# Side-chain swaps in a minibinder against bacterial phosphoglycerate mutase

The target, a bacterial phosphoglycerate mutase: MRRLILLRHTKADPAAAGISDHARPLNVRGAAAADLIGAYMARHHLIPDAVVCSTAQRTRDTWAHVAHQLGDPPAATFERRVYEAPAERLLATVRPVPDEAHAVLMVGHNPGLQELATALIATGDVEERERLREKLPTGGLIVIDFAVDAWTDVHPRSGRLDRFVTPKSLEDDTV

The starting minibinder, 69 residues long: SEDEELAAELAFTEESLAFQRKVLEDADNLTPEERKETKRLIEKLERRLERLREREERRRRGRGGRRRR

In silico complex, binder last:
Amino acid sequence: MRRLILLRHTKADPAAAGISDHARPLNVRGAAAADLIGAYMARHHLIPDAVVCSTAQRTRDTWAHVAHQLGDPPAATFERRVYEAPAERLLATVRPVPDEAHAVLMVGHNPGLQELATALIATGDVEERERLREKLPTGGLIVIDFAVDAWTDVHPRSGRLDRFVTPKSLEDDTV
Amino acid sequence: SEDEELAAELAFTEESLAFQRKVLEDADNLTPEERKETKRLIEKLERRLERLREREERRRRGRGGRRRR
Repeated sequence: MRRLILLRHTKADPAAAGISDHARPLNVRGAAAADLIGAYMARHHLIPDAVVCSTAQRTRDTWAHVAHQLGDPPAATFERRVYEAPAERLLATVRPVPDEAHAVLMVGHNPGLQELATALIATGDVEERERLREKLPTGGLIVIDFAVDAWTDVHPRSGRLDRFVTPKSLEDDTV
Repeated sequence: SEDEELAAELAFTEESLAFQRKVLEDADNLTPEERKETKRLIEKLERRLERLREREERRRRGRGGRRRR
């Protein structure tokens, strides 16, 4: 079995003069949301064996907050190819991951992440699949399982949606 | 446990295989490329299922049999 965990970066500061899109950092709410998602991942044993992260500052910041919550995080590979990449390129970034890694986390951007998830998912809870098709918000966490032995065997319509979690849904469930 | 994990992988592989076979039954809704990809995925799932069943059989023999001398 192979598990692909997709995470859209959390909320970033708006564009500002002198700061490129690539360099935009998380805002305060985005940092708190990343901590919340990371704590959820730790509690639910969503521990990646490999991490592929976009080079954008907001994805690096998201990963840093998540990694802190995980306690003993794997090293991330920072990939320019993931920055605002279409679904096809995102999938191409996953396939070379060593097969010893059973769980892969990708931290990236829309629309490519939502498009990739929608293309890969064949089964899972109907309402969750529809929710995901409608919107993948910032900080949205998608877990997809594949009944395969190699990352090169991950294909469109071969995945089962295990869960779709958002910072908002976690805030509503806390306490 | 390893036995519970193996059972879960068998069940998931069987579920995935059943889904892909159902997709192929409605092949009129598929492009030629989609049909080919679905058939290839079915073949990979069938081979995976065979390997998992062989692993399950070896574990069952290892638990119930004597150690080799």

The site consisted mostly of target loops and strands: Met1, Ala122, Thr123 and much of the stretch from Asp145 to Arg160. From the binder's first helix, Phe12 and Phe19 supplied packing, Glu15 paired with target Arg160, and Gln20 hydrogen-bonded to the backbone of target Arg157. From its second helix, Lys44 paired with target Asp153, and Arg48 and Arg51 with target Asp149.

Every structure and binding effect here was computed, not measured.

## Round 1: Phe12 to Leu, Glu37 to Gln

With one swap in each helix, this variant came out far behind the start in the prediction. Phe12 had rested against target Met1, Asp145, Phe146, Ala147 and Arg160, while Glu37 had hydrogen-bonded to target His155. The variant could not be placed reliably on the target, and neither swap could be blamed alone.

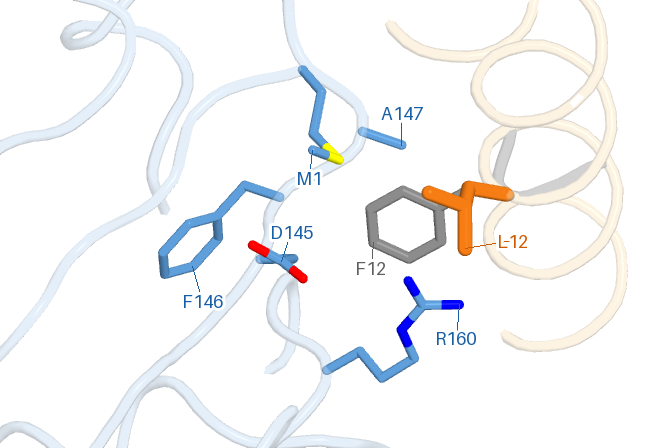
Phe12 to Leu, overlaid on the earlier pose near target Met1, Phe146 and Arg160, with the old side chain gray, the new one orange and target residues blue. Dashes in these pictures mark polar contacts in a single prediction; the text follows the consensus of the predictions, so the two can differ.

## Round 2: Phe12 to Arg, Phe19 to Asn, Glu37 to Arg

These swaps were predicted to destabilize the starting complex greatly, and no dependable binding arrangement emerged. Both interface phenylalanines became polar, including Phe19, which had covered target Ala122 and Thr123. Lost nonpolar packing and a new positive charge near target Arg160 were plausible causes.

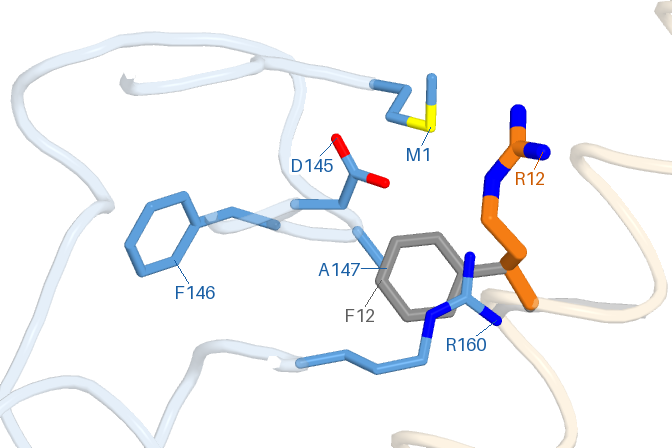
Phe12 to Arg, overlaid on the earlier pose beside target Met1, Asp145 and Arg160.

## Round 3: Glu9 to Asp, Phe12 to Leu

The modelled interface improved greatly with these first-helix swaps, and the variant became the running best. Leu12 kept the same target neighbours as the phenylalanine, and Asp9, like the glutamate, only grazed target Met1. Elsewhere, Glu15 gained packing and a hydrogen bond with target Thr123, while Leu41 shifted from target Ser158 to His155.

The smaller leucine may have let the helix settle differently. However, it had also appeared in round 1, so any benefit seemed to depend on the accompanying residues.

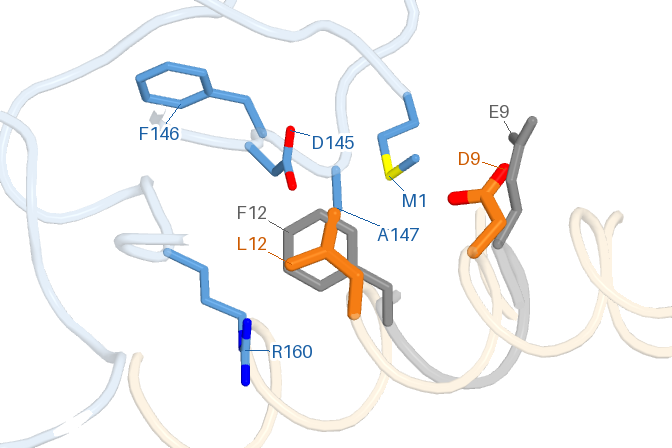
Phe12 to Leu and Glu9 to Asp, with target Met1, Phe146, Ala147 and Arg160.

## Round 4: Phe19 to Gln, Val23 to Tyr, Lys44 to Asp

This design was expected to be a weaker binder than the running best. In the first helix, Tyr23 reached target Arg157, but Gln19 lost target Ala122 and Glu15 let go of target Thr123. In the second, Asp44 gave up the salt bridge to target Asp153. Those losses apparently outweighed both the tyrosine contact and a new hydrogen bond from Arg48 to the backbone of target Val148.

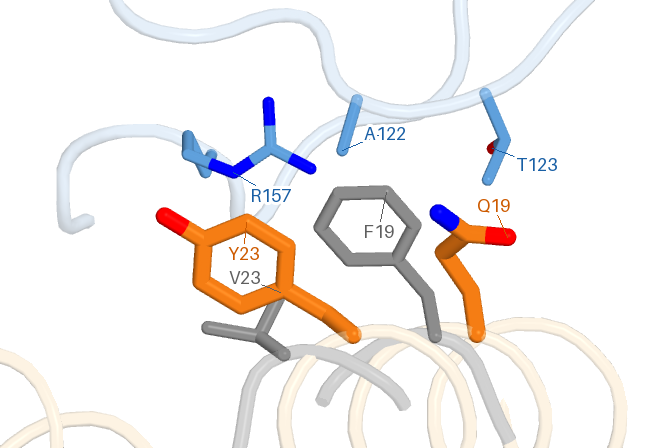
Phe19 to Gln and Val23 to Tyr, with target Ala122, Thr123 and Arg157.

## Round 5: Glu15 to Asn

This single first-helix swap was predicted to make the design bind far more weakly. Glu15 had linked target Thr123 and Arg160 through a hydrogen bond and a salt bridge, and its replacement left no credible placement. Shorter and uncharged, asparagine probably could not serve both partners.

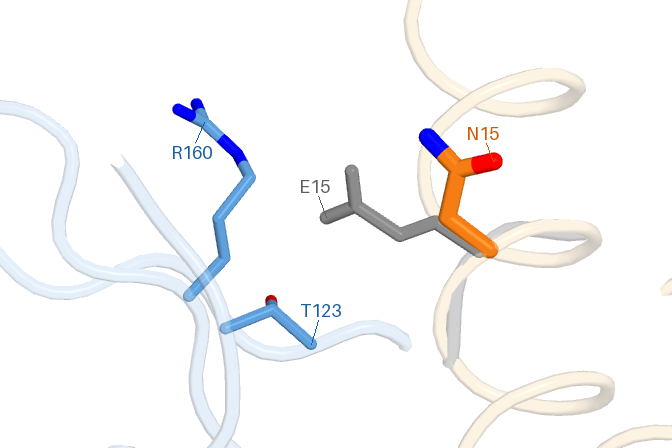
Glu15 to Asn beside target Thr123 and Arg160.

## Round 6: Leu41 to Phe

A ring at this second-helix position was predicted to stabilize the complex, and it joined the running best. Leucine had leaned on target His155 alone, whereas phenylalanine also reached target Val148 and Ser158. Its broader face likely filled space between these loop residues that leucine had left open.

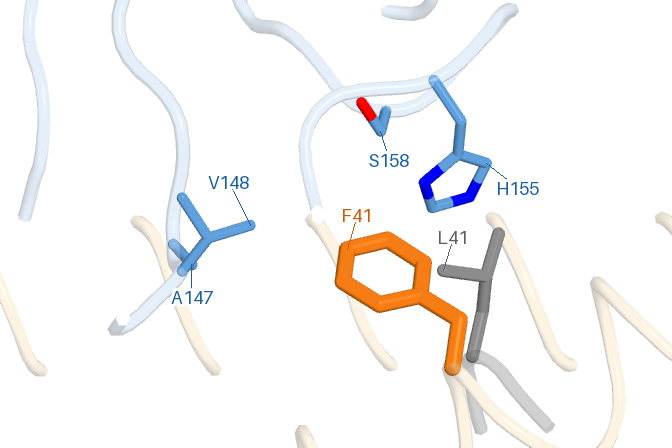
Leu41 to Phe among target Ala147, Val148, His155 and Ser158.

## Round 7: Asp9 to Pro, Arg48 to Asp

The pair fell far behind the running best in the prediction. Asp9 had by now lain against target Met1, and Arg48 had touched target Ala147 while pairing with Asp149. The variant had no trustworthy position on the target. Proline may have disturbed the first helix, and Asp48 may have been repelled by target Asp149.

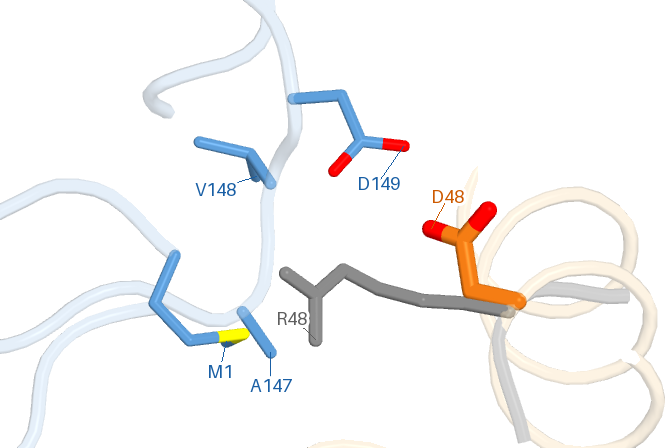
Arg48 to Asp near target Ala147, Val148 and Asp149.

## Round 8: Ser16 to Leu

The modelled interface deteriorated with this first-helix swap, which was not kept. Serine had only brushed target Ala147, while leucine pressed against target Ala147, Ser158 and Gly159. Arg48 also gained a hydrogen bond to the backbone of target Val148. These added contacts did not explain the decline.

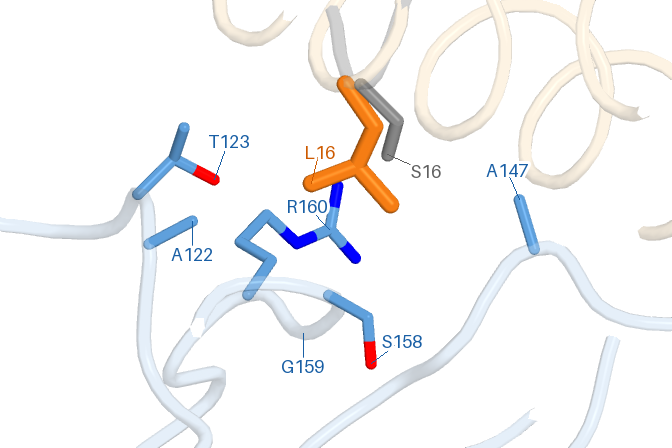
Ser16 to Leu near target Ala147, Ser158 and Gly159.

## Round 9: Glu37 to Leu, Arg48 to Val

With two nonpolar swaps in the second helix, the design was expected to be a much weaker binder. Leu37 lost the packing against target His155, and Val48 scarcely reached the target, forfeiting the salt bridge to Asp149. Binder Thr13 and Leu45 picked up target Ala147, apparently too little to replace the long polar side chains.

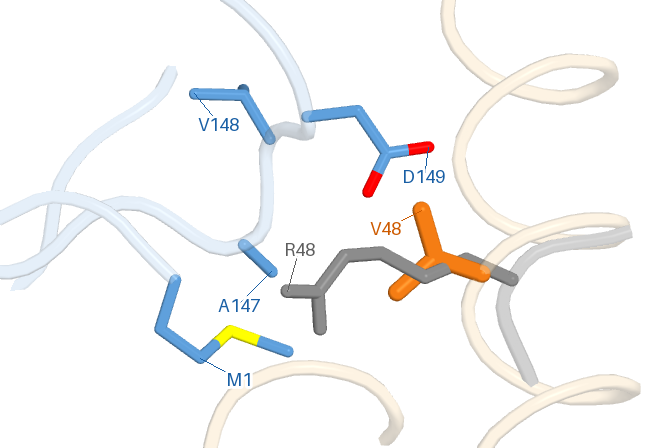
Arg48 to Val, with target Met1, Ala147, Val148 and Asp149.

## Round 10: Phe19 to His, Lys44 to Thr, Arg48 to Ser

A large destabilization of the complex was predicted for this trio, and its binding geometry was uncertain. Threonine and serine could not reproduce the salt bridges to target Asp153 and Asp149, and histidine offered a more polar ring to target Ala122 and Thr123. Any of these could have contributed.

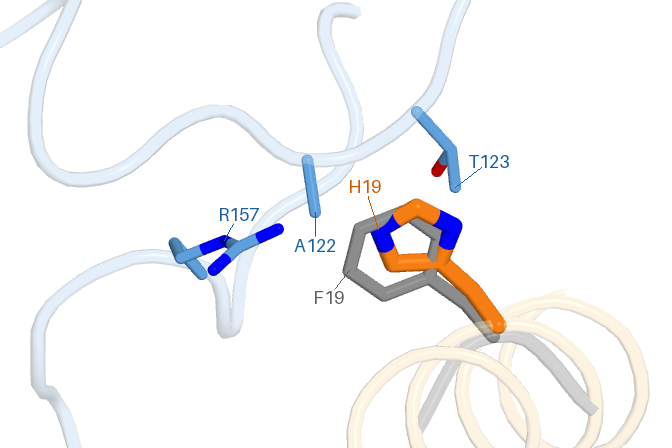
Phe19 to His, overlaid on the earlier pose near target Ala122, Thr123 and Arg157.

## Round 11: Glu15 to Arg

Reversing this charge put the design far behind in the prediction, with no reliable bound arrangement. Arginine would presumably repel target Arg160. Since neutral asparagine had also fared badly, losing the glutamate's bonds to target Arg160 and Thr123 was the simpler shared explanation.

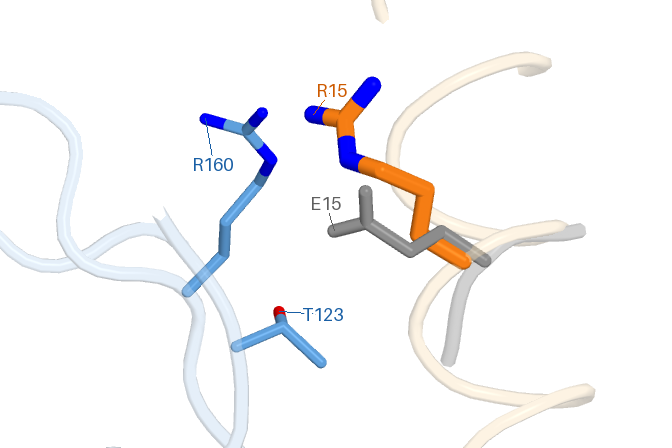
Glu15 to Arg, overlaid on the earlier pose beside target Thr123 and Arg160.

## Round 12: Asp9 to Glu, Leu30 to Ile, Arg48 to Asp

This variant was predicted to bind much more weakly and could not be positioned with confidence. Leu30, in the binder's loop, had only skimmed target Arg157, and Glu9 restored the starting residue near target Met1. As in round 7, an acid facing target Asp149 was a likely liability, though it was not isolated.

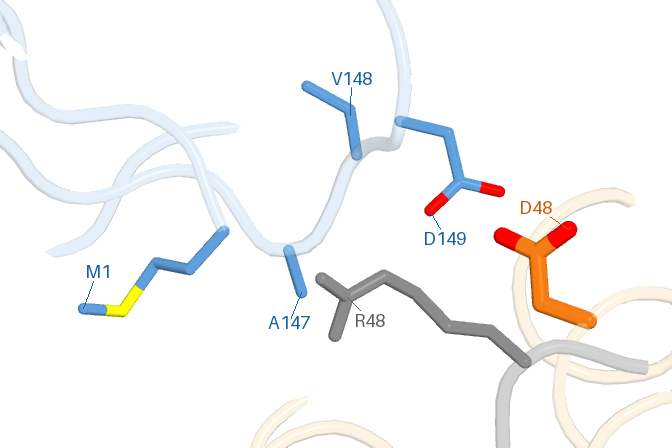
Arg48 to Asp, with target Met1, Ala147, Val148 and Asp149.

## Round 13: Asp9 to Leu, Leu12 to Phe

The modelled interface deteriorated sharply after these first-helix swaps. Both old residues had touched target Met1, and no convincing complex remained to inspect. Two bulkier side chains might have crowded that spot, although the starting design had accommodated Phe12 alongside Glu9.

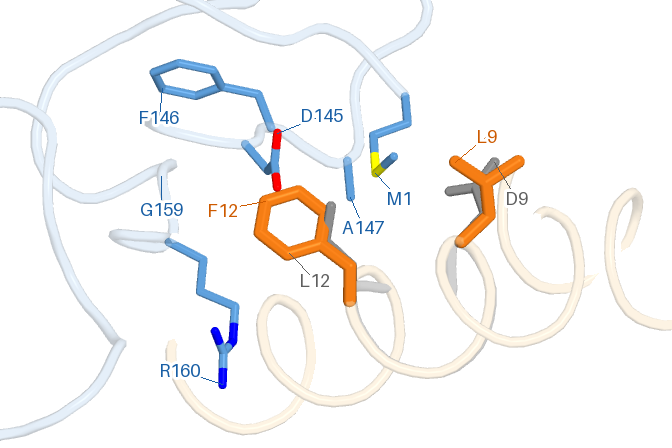
Leu12 to Phe and Asp9 to Leu, overlaid on the earlier pose near target Met1, Phe146 and Arg160.

## Round 14: Glu5 to Arg, Val23 to Leu, Glu37 to Gln

The resulting design was predicted to bind more tightly, and all three swaps entered the running best. Leu23 lay against target Arg157, which the shorter valine had hardly reached. Gln37 kept the packing with target His155, and Arg48 added a hydrogen bond to the backbone of target Val148. Position 5, early in the first helix, made no lasting target contact before or after. Leucine's extra reach was a plausible contributor, but the credit belonged to the set.

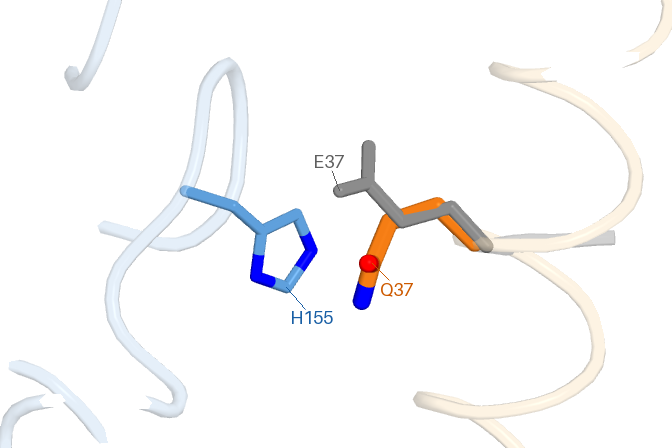
Glu37 to Gln beside target His155.

## Round 15: Phe41 to Leu

The reversion came out behind in the prediction, so Phe41 stayed. The ring had spanned target Val148, His155 and Ser158, whereas leucine merely grazed Ser158. A new hydrogen bond from Gln37 to target His155 apparently did not compensate, supporting the space-filling interpretation of round 6.

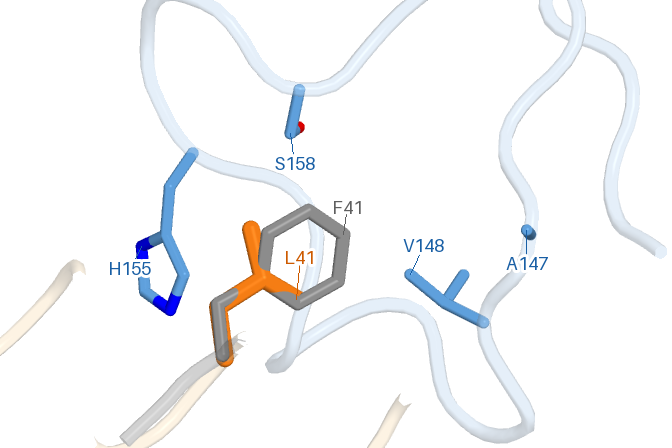
Phe41 to Leu among target Ala147, Val148, His155 and Ser158.

## Round 16: Ser16 to Asn, Phe19 to Met, Phe41 to Asp

A far weaker binder was expected from this combination. Met19 held target Thr123 but lost Ala122, and Asp41 made only glancing contact with target His155. Asp9 also lost its packing with target Met1, and Glu15 its hydrogen bond to target Thr123. New hydrogen bonds, from Asn16 to the backbone of target Ser158 and from Gln37 to target His155, seemed a poor trade for the aromatic packing.

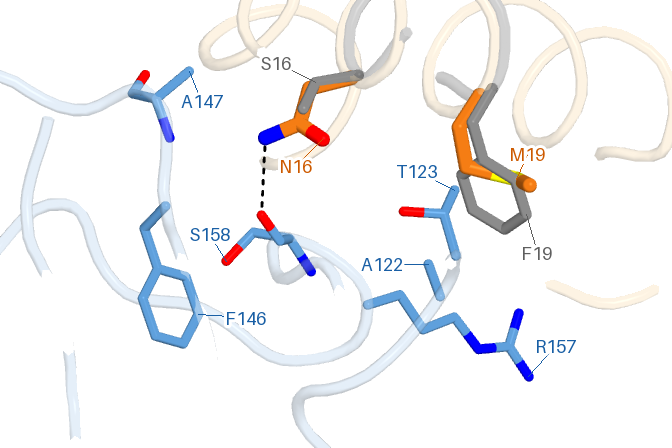
Phe19 to Met and Ser16 to Asn, with target Ala122, Thr123, Ala147 and Ser158.

## Round 17: Phe19 to Tyr

This swap came out about level in the prediction, leaving the running best unchanged. Tyrosine covered target Ala122 and Thr123 as phenylalanine had, suggesting that the ring did the work and the hydroxyl added little.

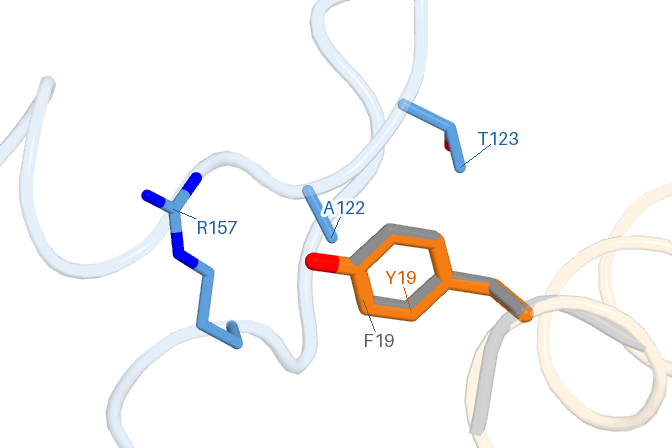
Phe19 to Tyr near target Ala122, Thr123 and Arg157.

## The final design and what the predictions favored

The best design overall came from round 14 and was predicted to bind far more tightly than the start. It carried Glu5 to Arg, Glu9 to Asp, Phe12 to Leu, Val23 to Leu, Glu37 to Gln and Leu41 to Phe.

Its sequence: SEDERLAADLALTEESLAFQRKLLEDADNLTPEERKQTKRFIEKLERRLERLREREERRRRGRGGRRRR

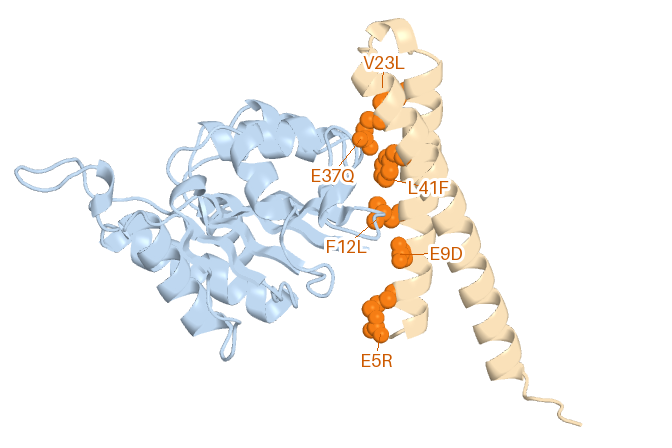
The final complex, with the target pale blue, the binder pale orange and side chains that differ from the start as orange spheres.

On the binder's first helix, the predictions favored glutamate at 15, joining target Thr123 and Arg160, and phenylalanine or tyrosine at 19, over target Ala122 and Thr123. Leu12, against target Met1 and the nearby strands, was favored together with Asp9. Leu23, on target Arg157, was favored together with Arg5 and Gln37.

On the second helix, they favored phenylalanine at 41, across target Val148, His155 and Ser158, and a long polar residue at 37. Positive side chains at 44 and 48 appeared to suit target Asp153 and Asp149, although the evidence for 37, 44 and 48 came only from combined swaps. Binder Gln20 and Arg51 kept their polar contacts but were never varied.

The predictions argued against replacing Glu15, shrinking Phe41 or putting leucine at 16, and against combinations that removed Arg48 or the large ring at 19. Extra contacts alone did not guarantee a better modelled interface.